Study questions: a nanobody facing a Rop-like helical protein

One glutamate on a target helix sits at the centre of this site, where two arginines and an aspartate of the binder crowd around it. The target is a Rop-like protein from Bradyrhizobium, and the sequence shown may be one domain of it. The binder is a nanobody, a single antibody domain that makes contact through its loops, the CDRs.

Target sequence: MSDEDLKHLMNAREALVHKRLTWAQAIASSDAPDNAIRSIVEVQRAIEVVDFAIEELEQAELDEELAEDEEDNS

Starting nanobody sequence: QVQLVESGGRLVQTGGSLRLSCAASGDTIRNHRMGWFRQAPGKEREFVAAIGLLGGITYYADSVAGRFTISRDNAKNTVALQMNSLKPEDTAIYYCAAAEGLRRRDDYDYWGQGTQVTVSS

Predicted complex (target, then binder):
Amino acid sequence: MSDEDLKHLMNAREALVHKRLTWAQAIASSDAPDNAIRSIVEVQRAIEVVDFAIEELEQAELDEELAEDEEDNS
Amino acid sequence: QVQLVESGGRLVQTGGSLRLSCAASGDTIRNHRMGWFRQAPGKEREFVAAIGLLGGITYYADSVAGRFTISRDNAKNTVALQMNSLKPEDTAIYYCAAAEGLRRRDDYDYWGQGTQVTVSS
Repeated sequence: MSDEDLKHLMNAREALVHKRLTWAQAIASSDAPDNAIRSIVEVQRAIEVVDFAIEELEQAELDEELAEDEEDNS
Repeated sequence: QVQLVESGGRLVQTGGSLRLSCAASGDTIRNHRMGWFRQAPGKEREFVAAIGLLGGITYYADSVAGRFTISRDNAKNTVALQMNSLKPEDTAIYYCAAAEGLRRRDDYDYWGQGTQVTVSS
């Protein structure tokens, strides 16, 4: 169900944002930052992919709604 | 359960601008689609604008497209409607609405009490 898919994506987004904060804290403590810097970049890319997926679901629902309006109701 | 309170409605001149705000309480709007509707005296409530969960998907009624902008601030738990180039036909009570999940633009679970916007000639 699209609502369930949306919930999973939003939960994944929340977990990724939390992980990003964790890597930022590792960078700030700064005794070996290169790995943490690479990791935060990878996490940010994952967030962007999840955001695209969320907005694809929202756009698909809007497109379906607009198509139903053209059918003049059932 | 989310409660919605609109503010910012007032009398403005034709061609003027106004920003409405909708403050949410009781729950975060992070998982809610948000929308604005309006109702002029003697008319049915009509859709104005909608915004998705992350703010990137927006949709506007033809009558306001290009003049109004919906935005959201999940950290402040607020939604806004920036209204530019106002016309007398924009006069109405404006309502904020919220829904969980993927919904049609006219299918909302929670509604505010409304704020009056009056645009004078």

Residues are numbered sequentially along each chain as shown, not by an antibody scheme. The central glutamate is the target's E65. Around it lie more acids (E55, E58, E61, E68, D69) and a few greasy residues (L6, M10, I54, L57, L62, L66). In the starting nanobody, CDR2 residues L53, L54, I57 and Y59 cover much of the greasy surface. From CDR3, L102 reaches L6 and L57, while R104 and R105 face the acids.

The structures and the shifts in binding described here were all computed, never measured, so whether any design truly binds is unknown. The parent is the best design so far, and a new design replaces it only by ranking higher.

1. In the binder's CDR3, R104 lies against the target's E65 and forms salt bridges with E68 and D69, while D106 places a negative charge close to E65. What does the double swap R104N/D106Y do?
Result: The swaps are predicted to be close to harmless, and the parent stays. N104 still touches E65 but has no salt bridge, and Y106 only grazes D69. Losing two charge pairs and one clash of like charges may roughly cancel out.

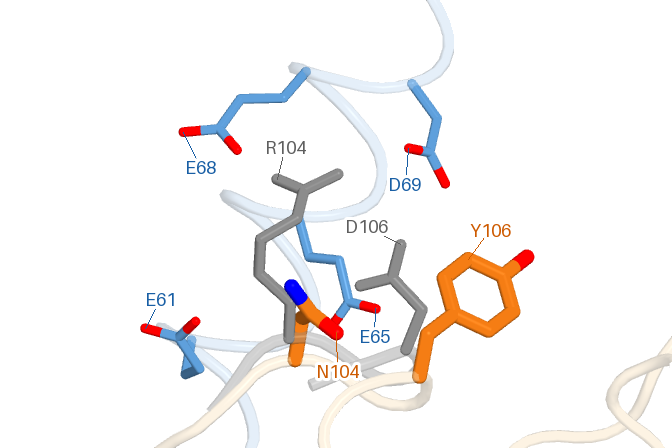
Close-up of R104N and D106Y with target residues E61, E65, E68 and D69; the old side chains are gray, the new ones orange and the target's residues blue. The close-ups each come from a single predicted structure, whose polar contacts are dashed; the text goes by what most predictions agree on, which may be fewer bonds.

2. I57 in CDR2 rests on the target's E55, E58 and Q59. L102 in CDR3 covers S2, L6, L57, E58 and E61, and its backbone hydrogen-bonds to D3. How does I57R/L102P fare?
Result: This is a far poorer predicted binder, and the parent is kept. The model finds no reliable placement for either new residue, so there are no new contacts to read. Proline's short, rigid ring probably cannot stand in for leucine's flexible side chain, but I57R changed too and may share the blame.

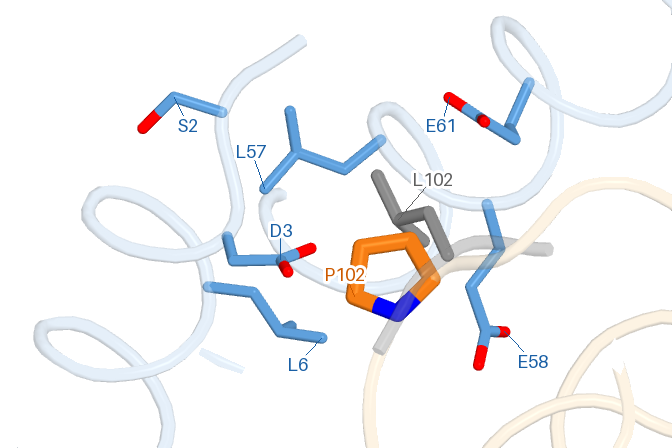
Close-up of L102P with target residues S2, D3, L6, L57, E58 and E61.

3. L54 in CDR2 nestles against the target's R13, D51, I54 and E55, and nearby Y59 covers L62 and L66. What if the first becomes larger and the second smaller, as L54W/Y59V?
Result: The modelled interface deteriorates severely, and the parent is unchanged. Neither new side chain settles into a trustworthy position. Tryptophan may be too bulky for the space leucine filled, though the loss of tyrosine's ring could matter as much.

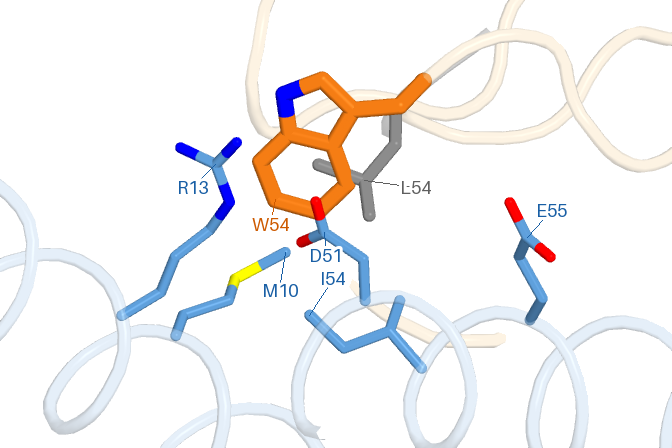
Close-up of L54W with target residues M10, R13, D51, I54 and E55.

4. R33 in CDR1 and G52 in CDR2 both come only lightly near the target's E58. Can the binder accept R33S/G52N?
Result: The design falls far behind in the prediction and is dropped. The model gives no dependable view of S33 or N52 against the target. Removing a positive charge near E58 may contribute, but such light contacts hardly explain so large a drop, and the two swaps cannot be separated.

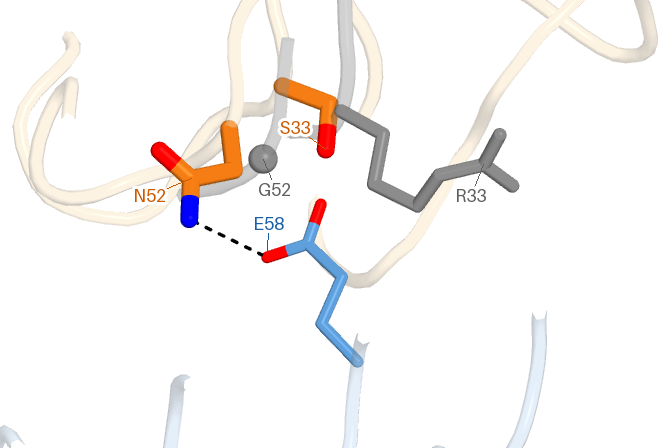
Close-up of G52N and R33S with target residue E58.

5. L102 has the broad greasy contact and backbone bond described above. R105, also in CDR3, bonds to the target's E65 through its backbone and forms salt bridges with E65 and D69. What follows from L102Y/R105G?
Result: The design ranks about level with the parent, which stays. Y102 now only skims D3 and E61, and G105 only skims E65. G56 also loses its backbone hydrogen bond to E55, while R30 gains a salt bridge with E14. That new charge pair may repay part of the loss, but the contacts do not fully explain the near tie.

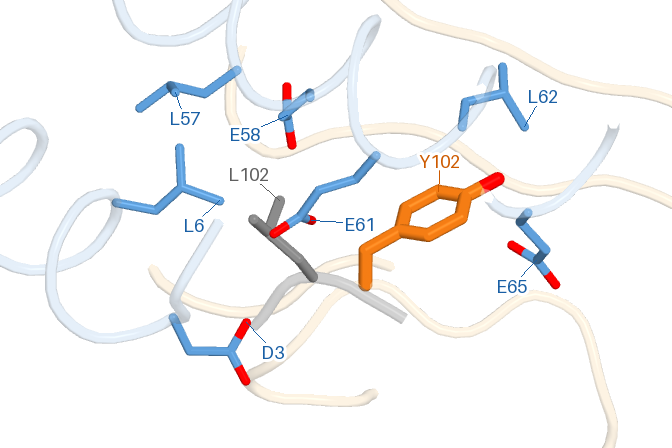
Close-up of L102Y with target residues D3, L6, L57, E58, E61, L62 and E65.

6. I57 and Y59 sit close together in CDR2, the first on the target's E55, E58 and Q59, the second on L62 and L66. What does the pair I57S/Y59N do?
Result: It is predicted to be very harmful, and the parent holds. Neither S57 nor N59 has a position the model can vouch for. Both are smaller and more polar than the residues they replace, so they probably offer less greasy surface to L62, L66 and their surroundings.

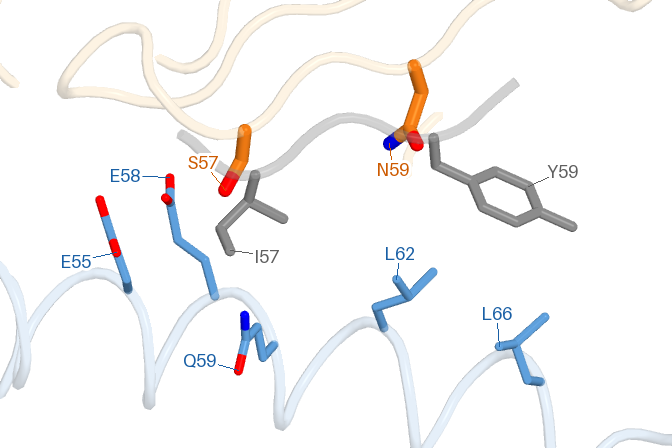
Close-up of I57S and Y59N with target residues E55, E58, Q59, L62 and L66.

7. L53 in CDR2 covers the target's L6, M10 and E58 and bonds to E58 through its backbone. With so many acids nearby, would a positive charge at 102 help? The design is L53M/L102R.
Result: It ranks lower, and the parent remains. M53 keeps every contact of L53. R102 keeps the backbone bond to D3 and gains a salt bridge with E61, but no longer covers S2, L57 or E58. R30 and R33 also form salt bridges, with E14 and E61. The added charge pairs probably do not repay the greasy contact lost at 102.

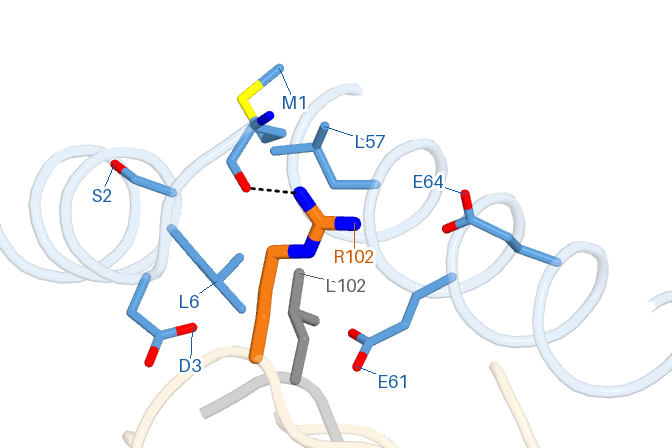
Close-up of L102R with target residues M1, S2, D3, L6, L57, E61 and E64.

8. Now take two greasy-for-greasy swaps, I57V/L102M, at the positions resting on E55, E58 and Q59 and on the L6 and L57 region. Does the change of shape matter?
Result: The design comes out ahead in the prediction and becomes the new parent. V57 keeps the contacts of I57. M102 keeps L6, E58, E61 and the backbone bond to D3, and now also touches M1 and the side of D3, though not S2 or L57. R30 gains a salt bridge with E14. Methionine's flexible, greasy side chain may suit this patch, but the swaps were not tested apart.

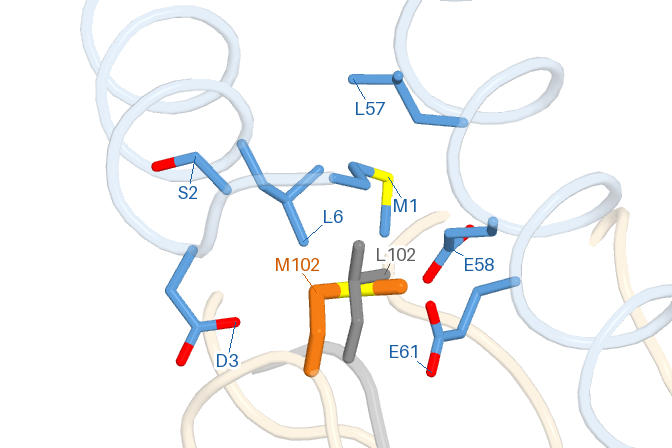
Close-up of L102M with target residues M1, S2, D3, L6, L57, E58 and E61.

9. In this parent, L54 touches the target's M10, R13, D51, I54 and E55, and G55 beside it only brushes E55. What does L54K/G55N do?
Result: The prediction drops steeply, and the design is not carried forward. Neither new residue is placed with any certainty. Lysine brings a positive charge near R13 and gives up greasy contact, a likely cost, though the new side chain at 55 may also interfere.

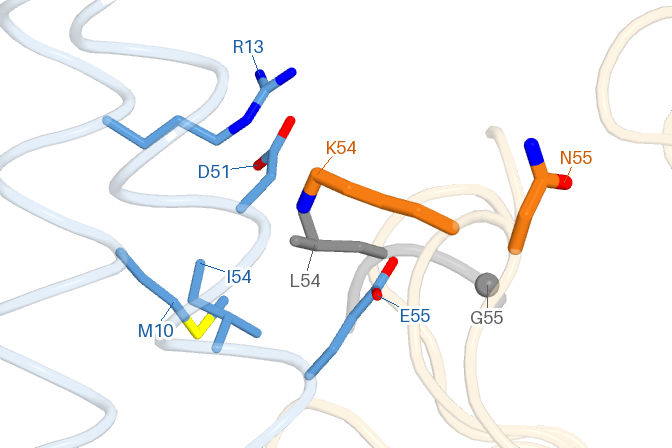
Close-up of L54K and G55N with target residues M10, R13, D51, I54 and E55.

10. N31 in CDR1 lies loosely near the target's M10. R104 touches E65 and pairs with E68 and D69. What if both change, as N31T/R104M?
Result: The modelled interface improves, and this design is the new parent. T31 has no lasting contact. M104 rests on L62, and its backbone bonds to E65. R103 now touches E65 and pairs with E68, and the side chain of R105 bonds to E65's backbone. Some contacts of L53, V57 and M102 are lost. A likely gain is greasy contact with L62 while neighbouring arginines still serve the acids.

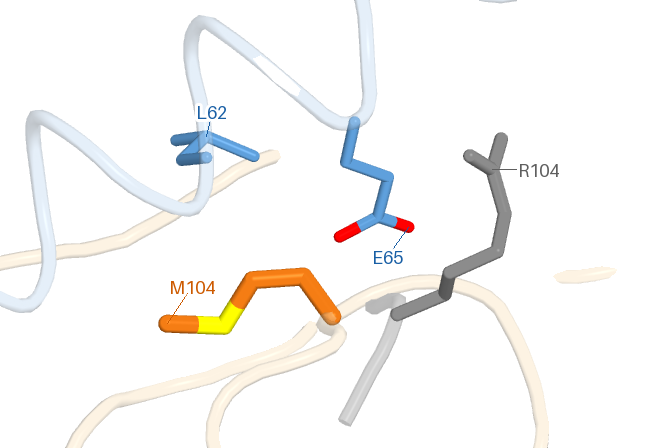
Close-up of R104M with target residues L62 and E65, the old binder laid onto the new pose.

11. R30 in CDR1 holds a salt bridge with the target's E14. L53 covers L6 and M10, and its backbone bonds to E58. What is the effect of trimming both, as R30S/L53V?
Result: The design is a better predicted binder and takes over as the parent. S30 merely grazes M10. V53 keeps M10 and the backbone bond to E58 but leaves L6. On paper the contacts shrink, so they do not explain the gain, and neither swap can claim it alone.

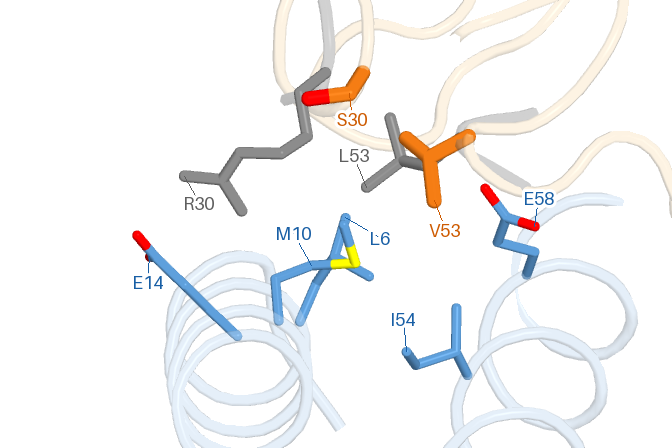
Close-up of L53V and R30S with target residues L6, M10, E14, I54 and E58.

12. V57 now rests on the target's E55 and E58, and M102 covers S2, L6, L57, E58 and E61. Does this improved parent tolerate V57R/M102P?
Result: No; the design ranks far lower, and the parent stays. R57 touches E55 and hydrogen-bonds to Q59, while P102 keeps L6, L57 and E61 but loses S2 and E58. R103 gains a salt bridge with E61, yet G56 loses its backbone bond to E55. Rigid proline is again a plausible culprit, with arginine at 57 still a suspect.

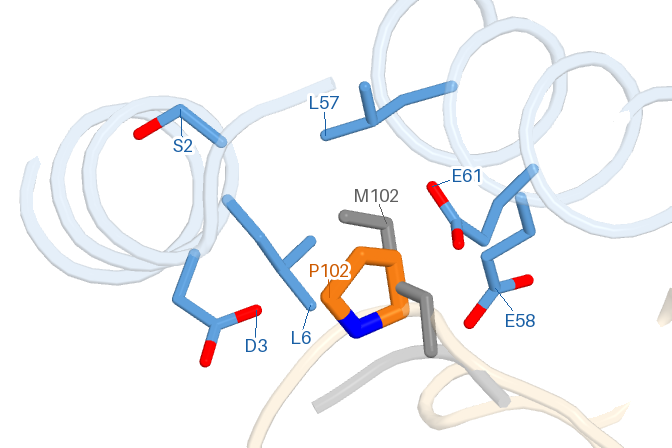
Close-up of M102P with target residues S2, D3, L6, L57, E58 and E61.

13. L54 contacts the target's R13, D51, I54 and E55, and M102 spans the patch around L6 and L57. Could aromatic rings serve at both places, as L54F/M102F?
Result: The pair is predicted to be strongly harmful, so the parent is retained. F102 keeps all of methionine's contacts and adds D3. F54 reaches M10, R13 and I54 but loses D51 and E55, and G56 loses its backbone bond to E55. The ring at 54 may be too bulky for its place, although F102 is not cleared.

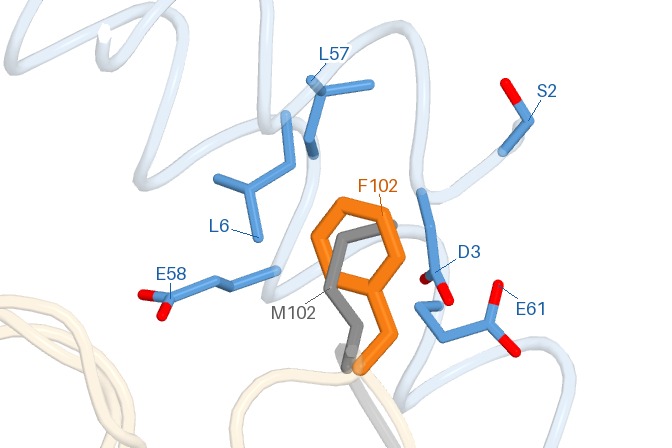
Close-up of M102F with target residues S2, D3, L6, L57, E58 and E61.

14. V53 touches the target's M10 and bonds to E58 through its backbone. M104 rests on L62, with its own backbone bond to E65. What happens with V53Y/M104L?
Result: The design lands far behind the parent, which is kept. L104 repeats the contacts of M104. Y53 keeps the backbone bond but moves from M10 to L6 and E58, and M102 loses its touch on E58. Tyrosine's bulk may disturb its surroundings, but no design isolates it from M104L.

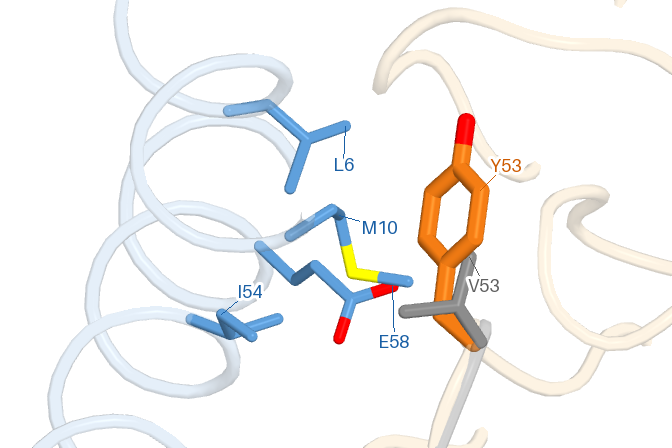
Close-up of V53Y with target residues L6, M10, I54 and E58.

15. G101, at the start of the CDR3 contact, passes lightly by the target's D3 and L6. D106 still holds its negative charge near E65. What does G101A/D106G bring?
Result: The modelled interface deteriorates, and the parent stands. A101 only skims D3, and G106 has no lasting contact. M102 even regains its backbone bond to D3, and the like charge near E65 is gone. The contacts therefore do not account for the decline.

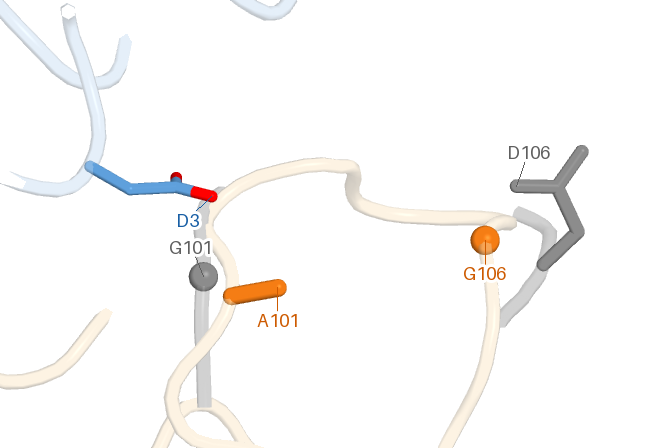
Close-up of G101A and D106G with target residue D3.

16. R105 bonds to the target's E65 through both backbone and side chain and pairs with E65 and D69. Is lysine an equal substitute when G101 also changes, as G101T/R105K?
Result: It is a much poorer predicted binder, and the parent is unchanged. K105 keeps the backbone bond to E65 and the salt bridge with D69, but loses the charge pair with E65 and the side-chain bond to its backbone. T101 now presses on D3. Added bulk at 101 may be part of the problem, as that position also changed in the previous design.

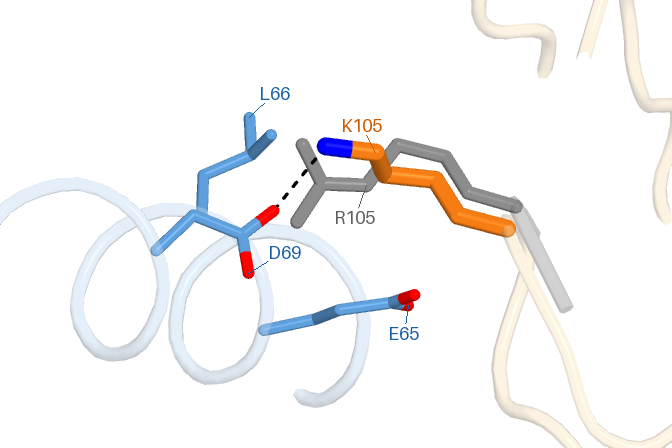
Close-up of R105K with target residues E65, L66 and D69.

17. S30 brushes the target's M10, and G56 in CDR2 offers a backbone hydrogen bond to E55. What does S30V/G56N change?
Result: Very little: the swaps are predicted to be nearly neutral, and the parent stays. V30 still brushes M10. N56 touches E55 and bonds to it through its side chain instead of its backbone, while L54 loses E55. One hydrogen bond probably stands in for the other.

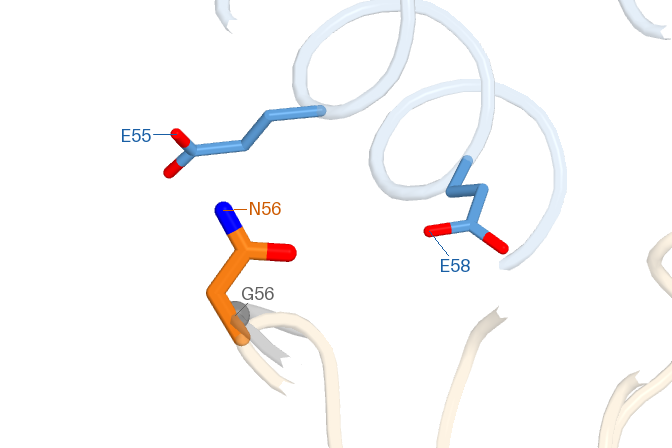
Close-up of G56N with target residues E55 and E58.

18. V53 holds its backbone bond to the target's E58, and M102 its broad contact. What if the first becomes proline and the second returns to leucine, as V53P/M102L?
Result: The design is far behind in the prediction, and the parent is kept. L102 matches methionine's contacts and regains the backbone bond to D3. P53 touches M10 and E58 but has lost the backbone bond to E58, and G56 loses its own to E55. The lost bond at 53 is a likely cause, though M102L may add to it.

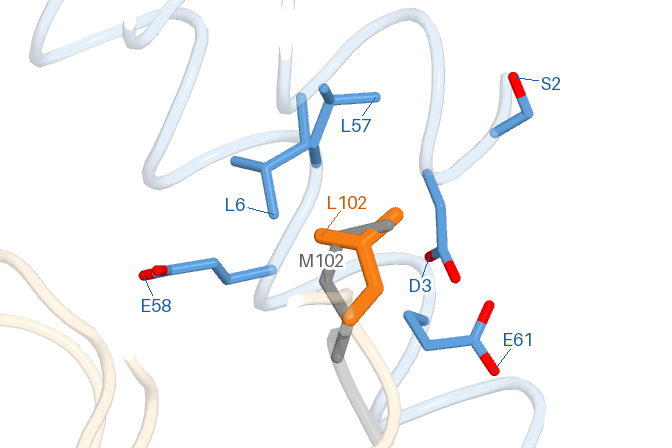
Close-up of M102L with target residues S2, D3, L6, L57, E58 and E61.

The best design overall is the one from question 11. It carries R30S, N31T, L53V, I57V, L102M and R104M, and its predicted binding ranks far above that of the starting nanobody.

Final nanobody sequence: QVQLVESGGRLVQTGGSLRLSCAASGDTISTHRMGWFRQAPGKEREFVAAIGVLGGVTYYADSVAGRFTISRDNAKNTVALQMNSLKPEDTAIYYCAAAEGMRMRDDYDYWGQGTQVTVSS

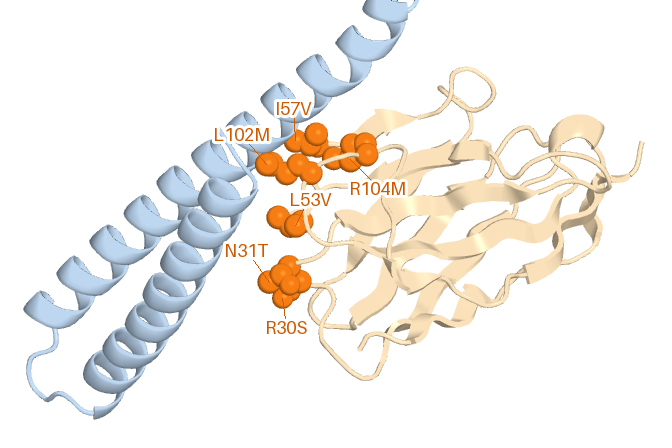
The whole final complex, with the target pale blue, the binder pale orange and the side chains that differ from the start shown as orange spheres.

What does this target want from a binder? The predictions favor a greasy centre flanked by positive charge. At 102, a flexible, greasy side chain suits the patch around L6 and L57. Methionine is in the best design, while proline fell far behind twice and arginine also lost ground, always alongside another swap. At 54, leucine is the safe choice: tryptophan, lysine and phenylalanine all came with large predicted losses. At 57, small and greasy valine is favored over arginine or serine. At 59, tyrosine over L62 and L66 is best left alone.

At 53, the predictions favor valine with its backbone bond to E58, and advise against tyrosine or proline. At 104, methionine on L62 looks useful, provided R103 and R105 remain to meet E65, E68 and D69. Arginine at 105 seems preferable to lysine, but the near tie with glycine in an earlier parent leaves its worth uncertain. Glycine at 101 is better kept, since both designs that changed it ranked lower. Position 56 looks tolerant as long as a hydrogen bond to E55 survives. Most of these swaps were tested in pairs, so each lesson is a lead to test one swap at a time.